The target was the ArnR1-like winged helix-turn-helix domain-containing protein from Thermocladium.

Target sequence: MRDSKKKRSRIEIIADILKYLDNNGCSRPTRMSTALNLSYDKLMDYVKELAAKGMIETNIEGICITSRGLQFLREYIRWSSFAKSFGIDI

Starting binder sequence: EEEEEEEEDDEEFVRAMLRLIRIIKRKYPKDSPEYREFKEVFRRMVGVLTEFLDPRLVAEVFEELQQ

The predicted pose of the binder on its target:
């Protein structure tokens, strides 16, 4: 089996960010970067991309997931679970 | 001290997707409920893939499904 030190794909990192926000609500970047094992600069690159795609929004509450972001996350989880049932980690 | 921040490898992700497609095609007839469910899940994911992955890589995955 893979161990946890392997690279994450862009899609996996994006899913991790959205999952964090779904679980924790609107959140601050510094706490997120530590929890998601990303440098602050790298996290903010993803935040910029996700905001541009409408999957998150940033306001005075912090970084918040949108309904579009939730929809993406749920579809990714469904697909990831399906792949895992065949021994494929995605 | 941070865990290894990894630059993602889109090609490795695509290879995993191709492997999954080959398994499904080998295991299930194209008119089976299982294959139909796979195509529905995959179709939903394709829209997401095109937002984040090189279109050429996404085309490889889609081409494999078509065969």
């Amino acid at each position: 089996m893979r161990d946890s030190k392997k690279k994450r794909s862009r899609i996996e990192i994006i899913a991790d960010i959205l999952k964090y926000l779904d679980n924790n609500g609107c959140s601050r970047p510094t706490r997120m970067s530590t929890a998601l094992n990303l440098s602050y600069d790298k996290l903010m690159d993803y935040v910029k991309e996700l905001a541009a795609k409408g999957m998150i929004e940033t306001n005075i509450e912090g970084i918040c997931i949108t309904s579009r972001g939730l929809q993406f996350l749920r579809e990714y989880i469904r697909w990831s679970s399906f792949a895992k049932s065949f021994g494929i980690d995605i | 001290e941070e865990e290894e921040e990894e630059e993602e490898d889109d090609e490795e992700f695509v290879r995993a997707m191709l492997r999954l497609i080959r398994i499904i095609k080998r295991k299930y007839p194209k008119d089976s409920p299982e294959y139909r469910e796979f195509k529905e899940v995959f179709r939903r994911m394709v829209g997401v893939l095109t937002e984040f992955l090189d279109p050429r890589l996404v085309a490889e995955v889609f081409e494999e499904l078509q065969q």

All structures and outcomes described here are computed predictions, untested by experiment.

The first candidate carried E5D, which on its own appeared neutral for predicted binding. In the binder's first helix, Glu5 had only grazed the target's Asn37 and Lys42, and the shorter aspartate was just as loosely associated with target Lys7. The starting design remained the baseline.

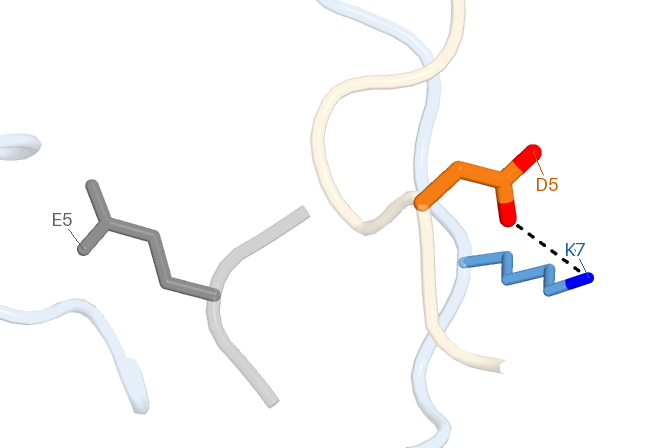
E5D near target Lys7, with the old binder overlaid on the new pose, the old side chain in gray, the new one in orange and the target residue in blue. Here and below, any dashes link polar atoms that lie close in one sampled model; the discussion ignores those that don't recur across predictions.

In the modelled complex, the E5Y variant bound about as favorably as the baseline. The tyrosine found no lasting partner, although binder Phe38 gained a contact with target Trp79. Neither a smaller acid nor an aromatic ring mattered, suggesting that position 5 contributed little.

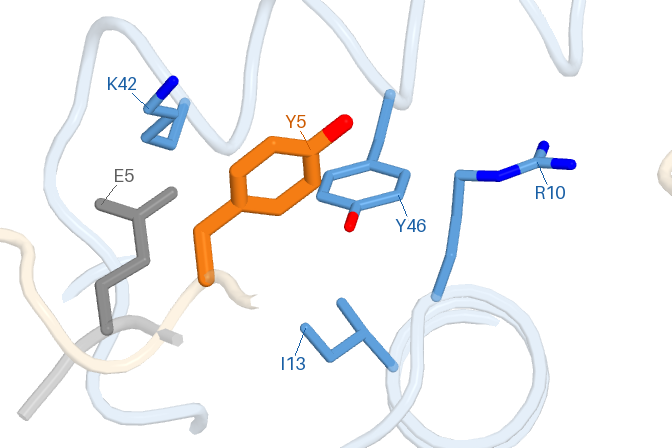
E5Y with target Arg10, Ile13, Lys42 and Tyr46, the old binder overlaid on the new pose.

With E4A/A16L, both in the first helix, the binder's predicted hold was essentially unchanged. Position 4 stayed disengaged, while position 16 exchanged packing against target Ile90 for Ile88, plausibly an even hydrophobic trade. A salt bridge also formed between binder Glu7 and target Lys7, without net benefit.

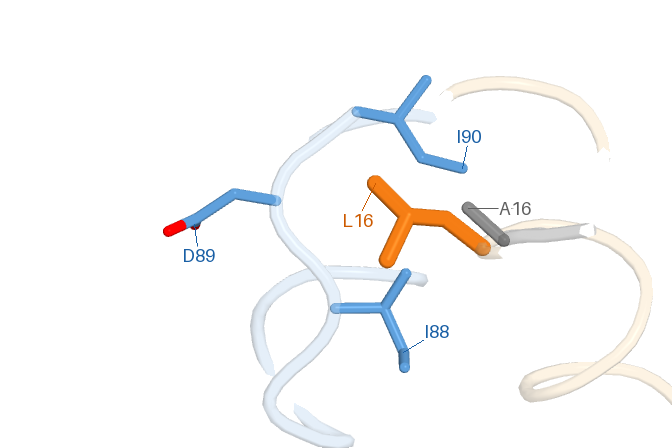
A16L with target Ile88, Asp89 and Ile90.

Taken alone, R44Y in the second helix appeared to leave computed binding as it was. Arg44 had sat near the like charge of target Arg78, whereas the tyrosine rested against target Glu75. Removing an apparent repulsion was not enough to improve the design, and the arginine stayed.

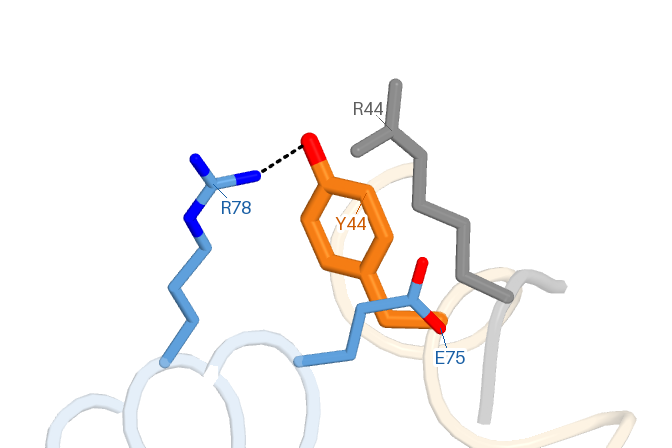
R44Y with target Glu75 and Arg78.

In simulations of the complex, the E4W/A16E candidate was predicted to bind about as well as the baseline. Trp4 merely brushed target Asn37, and Glu16 gave up the alanine's packing on target Ile90 for glancing contact with Ile88 and Asp89. Tolerance of both leucine and glutamate suggested that position 16 lay at a forgiving edge of the site.

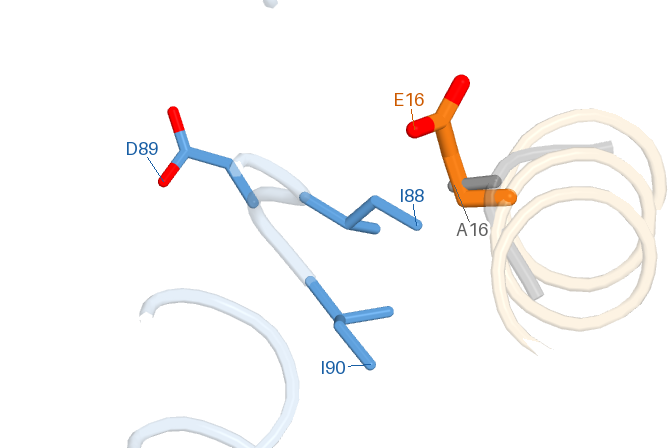
A16E with target Ile88, Asp89 and Ile90.

With E4S, the modelled grip on the target stayed much the same. Serine, like the glutamate before it, had no stable partner. Contacts appeared elsewhere, from binder Phe38 to target Trp79 and as a salt bridge from binder Glu51 to target Lys53, but the mutation was not retained.

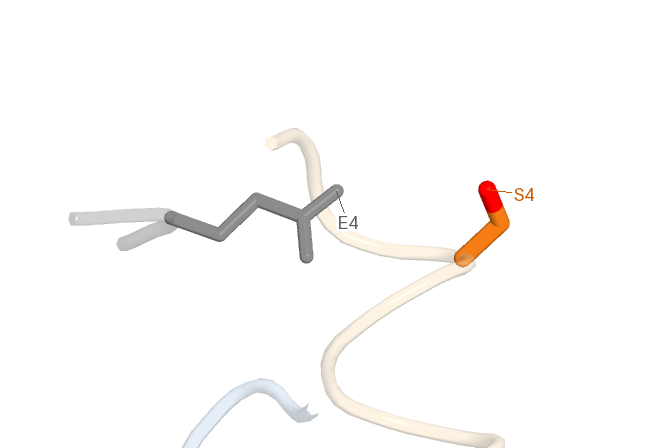
E4S, with the old binder overlaid on the new pose and no target residue near enough to draw.

By itself, E3Q appeared to make no difference to predicted binding. Glu3 had skimmed target Asn37, and the uncharged glutamine made no persistent contact. This end of the first helix evidently had little to lose, and the starting design was still the baseline.

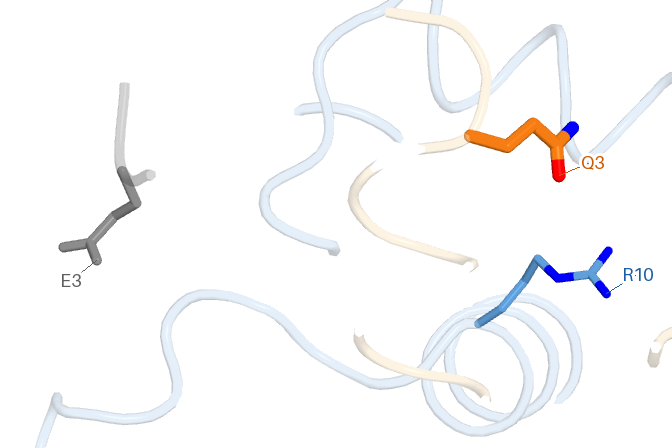
E3Q with target Arg10, the old binder overlaid on the new pose.

In the computed complex, the F52M variant bound on a par with the baseline. Phe52, in the second helix, had nestled among the target's Ile11, Ile14, Glu49, Leu50, Lys53, Met55 and Phe72. Methionine kept all but Glu49 and Leu50 and added a hydrogen bond from its backbone to target Arg10. A flexible hydrophobic chain could apparently stand in for the ring, but with no advantage, so Phe52 stayed.

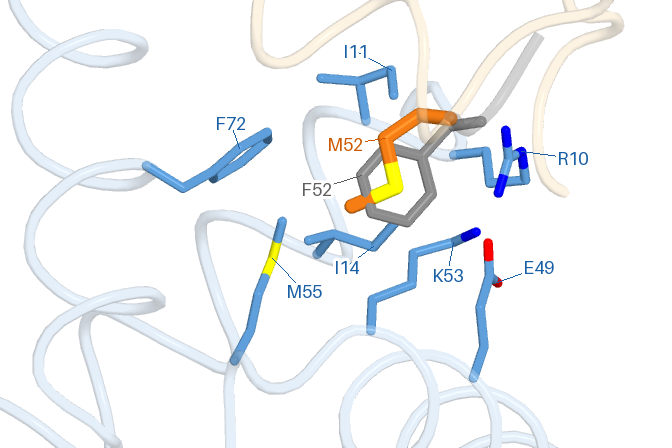
F52M with target Arg10, Ile11, Ile14, Glu49, Lys53, Met55 and Phe72.

With M45F, the binder's predicted hold tightened. This second-helix position lay against target Tyr76 and Trp79 both before and after, so the gain may have come from a rigid ring fitting these aromatic neighbors better. Binder Phe38 also met Trp79, while binder Asp10 settled against target Arg10 and hydrogen-bonded to its backbone. This candidate became the baseline.

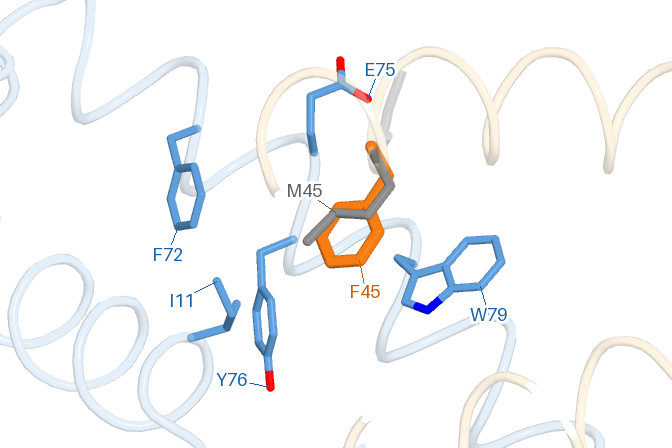
M45F with target Ile11, Phe72, Glu75, Tyr76 and Trp79.

Taken on its own, F13V appeared to disfavor binding in the prediction. From the first helix, Phe13 had covered the target's Ser9, Ile11 and Ile90, whereas valine scarcely reached Ser9 and Ile90. Binder Glu8 and Asp10 also lost contact with target Arg10. Valine was probably too short to fill the space, and it was not kept.

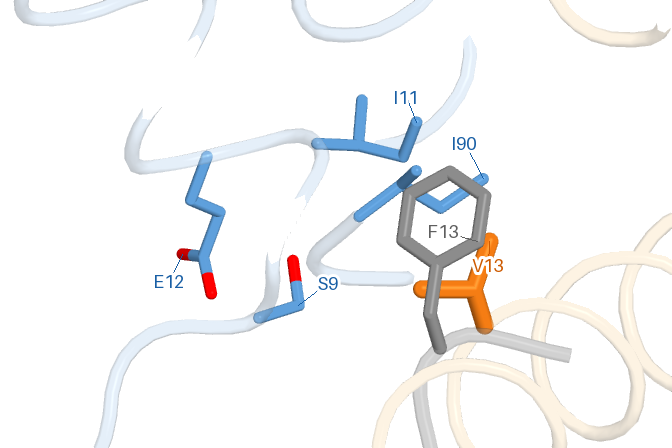
F13V with target Ser9, Ile11, Glu12 and Ile90.

The R19N variant was predicted to bind less favorably than the baseline. Arg19 in the first helix had made only slight contact with target Ile88, and asparagine made no steady contact, a change that hardly explained the result. Binder Glu8 and Asp10 again let go of target Arg10, which may have contributed. Arg19 was retained.

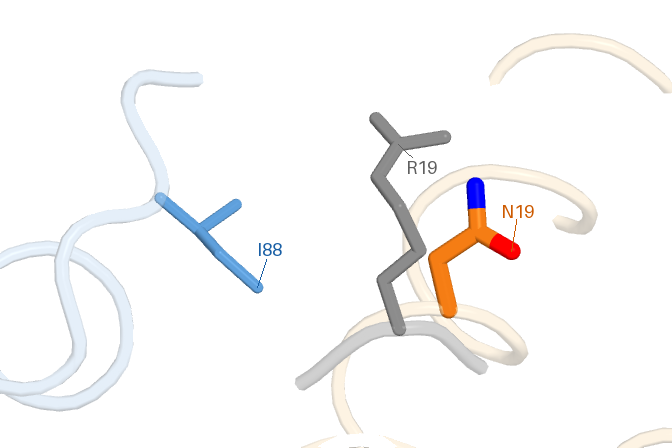
R19N with target Ile88.

With V41D, the predicted hold on the target tightened greatly. Val41 in the second helix had leaned on target Arg78 and Trp79. Aspartate preserved the tryptophan contact and formed a salt bridge with the arginine. That pairing, perhaps helped by new packing of binder Leu49 on target Phe72, seemed to outweigh the nearby negative charge of target Glu75. The gain also came despite binder Met17 and Leu20 parting from target Trp79, and binder Tyr28 from target Phe86. V41D joined M45F in the baseline.

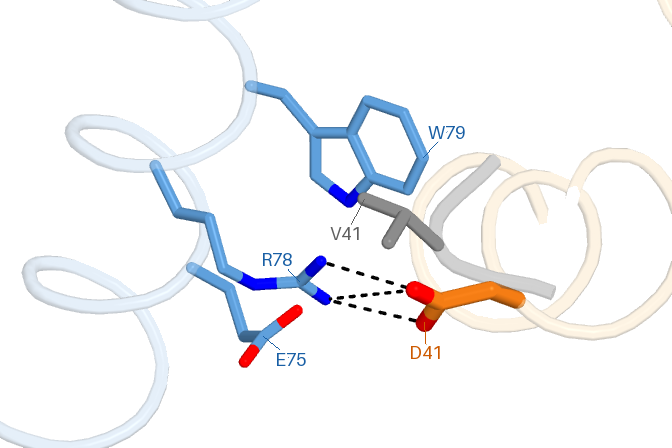
V41D with target Glu75, Arg78 and Trp79.

Taken as a pair, L20V/F52L appeared neutral for modelled binding. In the first helix, Val20 kept target Phe82, Ala83 and Ile88 but lost Phe86. Leu52 retained target Ile11, Ile14 and Met55, gained Phe72, and gave up Glu49, Leu50 and Lys53. Both smaller side chains remained hydrophobic and may have preserved enough packing, although their separate effects were unresolved. Neither was carried forward.

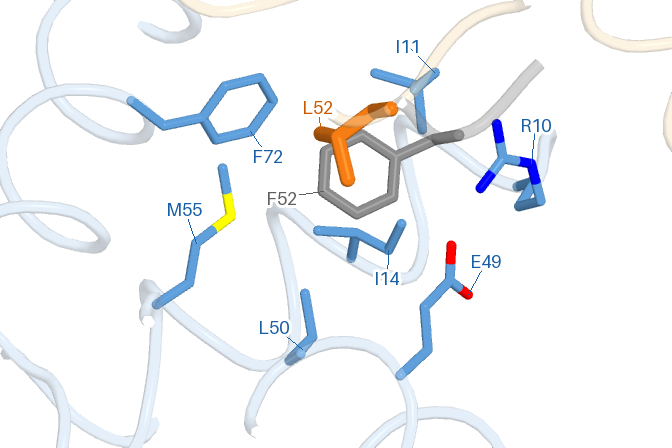
F52L with target Arg10, Ile11, Ile14, Glu49, Leu50, Met55 and Phe72.

In simulations of the complex, the E6R/E51A candidate was predicted to bind more favorably than the baseline. Glu6 in the first helix had only grazed target Lys42, but arginine formed a salt bridge with target Glu49 and lay along target Arg10 despite their like charges. In the second helix, Ala51 kept the backbone hydrogen bond to target Lys53, while losing the glutamate's packing there and its salt bridge with target Arg68.

Neighboring contacts shifted too. Binder Asp9 hydrogen-bonded to the backbone of target Arg10 and binder Asp10 paired with its charge, while binder Glu8 released target Arg10, Lys42 and Tyr46. The rearranged polar network was a plausible source of the gain, but neither mutation was tested alone. Both entered the baseline.

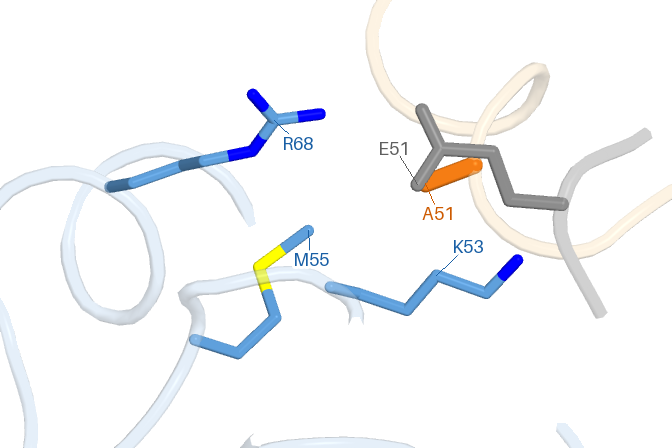
E51A with target Lys53, Met55 and Arg68.

With R36Q, the computed hold was effectively unchanged. Neither arginine nor glutamine engaged the target from this second-helix position, so the charge seemed incidental to recognition. The baseline stood.

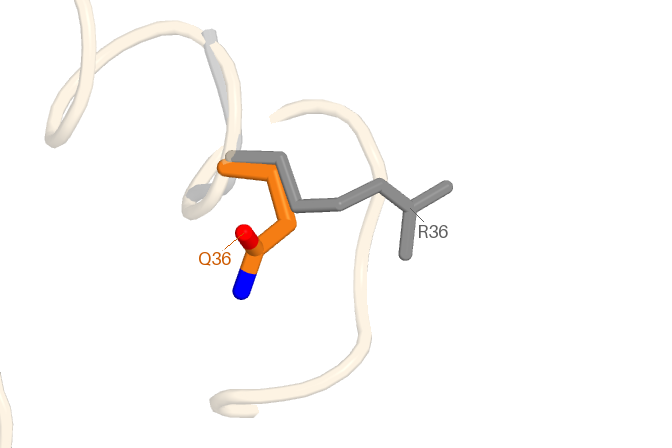
R36Q, with no target residue near enough to draw.

On its own, L53I appeared to weaken predicted binding. In the loop after the second helix, Leu53 had brushed target Arg10, whereas isoleucine pressed against target Ile11. Meanwhile, binder Arg44 and Val48 lost contact with target Glu75, and binder Phe45 with target Ile90. Branching closer to the backbone may have nudged the helix out of place, so that a local gain cost packing farther away. Leu53 stayed.

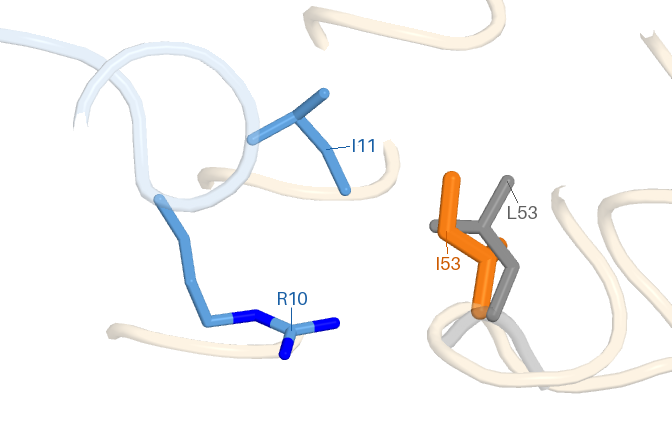
L53I with target Arg10 and Ile11.

In the modelled complex, the F52R variant bound far less favorably than the baseline. Of the ring's packing partners on the target, arginine kept only Ile14, and it brought a positive charge close to target Arg10 while losing the backbone hydrogen bond to it. The salt bridges from binder Arg6 to target Glu49 and from binder Asp10 to target Arg10 also disappeared. Since methionine and leucine had been tolerated, the likely cause was placing a charge at a largely hydrophobic pocket. The mutation was discarded.

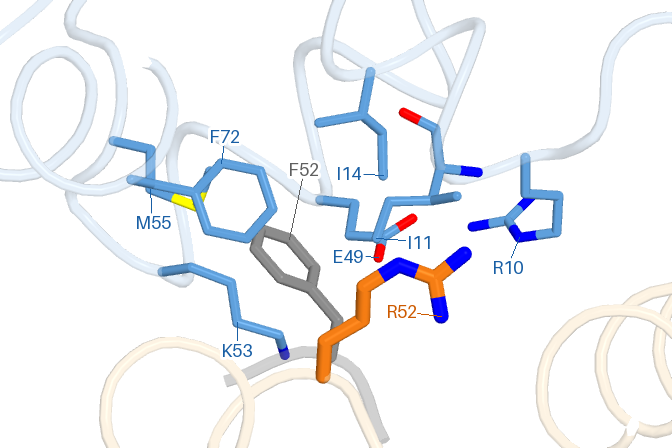
F52R with target Arg10, Ile11, Ile14, Glu49, Lys53, Met55 and Phe72.

The best design overall carried E6R/V41D/M45F/E51A and was predicted to bind far more favorably than the starting binder, with a confidently modelled interface.

Final binder sequence: EEEEEREEDDEEFVRAMLRLIRIIKRKYPKDSPEYREFKEDFRRFVGVLTAFLDPRLVAEVFEELQQ

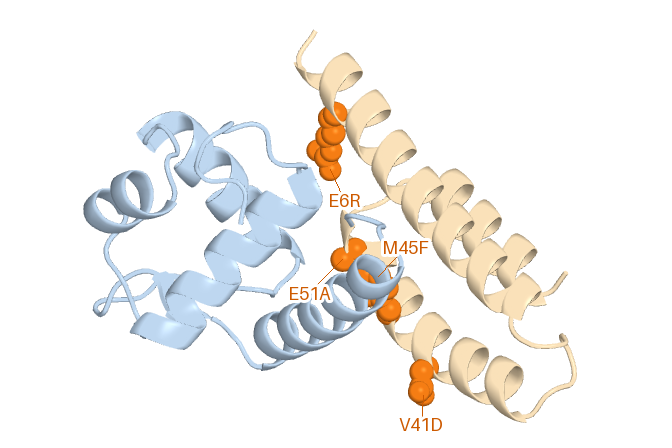
The final complex, with the target in pale blue, the binder in pale orange and the side chains changed by E6R/V41D/M45F/E51A as orange spheres.

For this target, the predictions favored a broad hydrophobic face bordered by matched charges. On the binder, that meant a large nonpolar residue at position 52 for the target pocket around Ile11, Ile14, Met55 and Phe72, an aromatic ring at 45 against target Tyr76 and Trp79, and the bulk of phenylalanine at 13 against target Ile11 and Ile90. Binder Leu20, Ile23 and Ile24 extended this face over the target's Phe82, Phe86 and Ile88.

The largest predicted gain came from aspartate at binder position 41, opposite target Arg78. Arginine at 6, facing target Glu49, was favored in combination with alanine at 51, in a design where binder Asp9 and Asp10 held target Arg10. The mutations tried at binder positions 3, 4, 5, 16, 36 and 44 made little difference. The changes to avoid, by these predictions, were valine at 13, asparagine at 19, isoleucine at 53 and, above all, arginine at 52.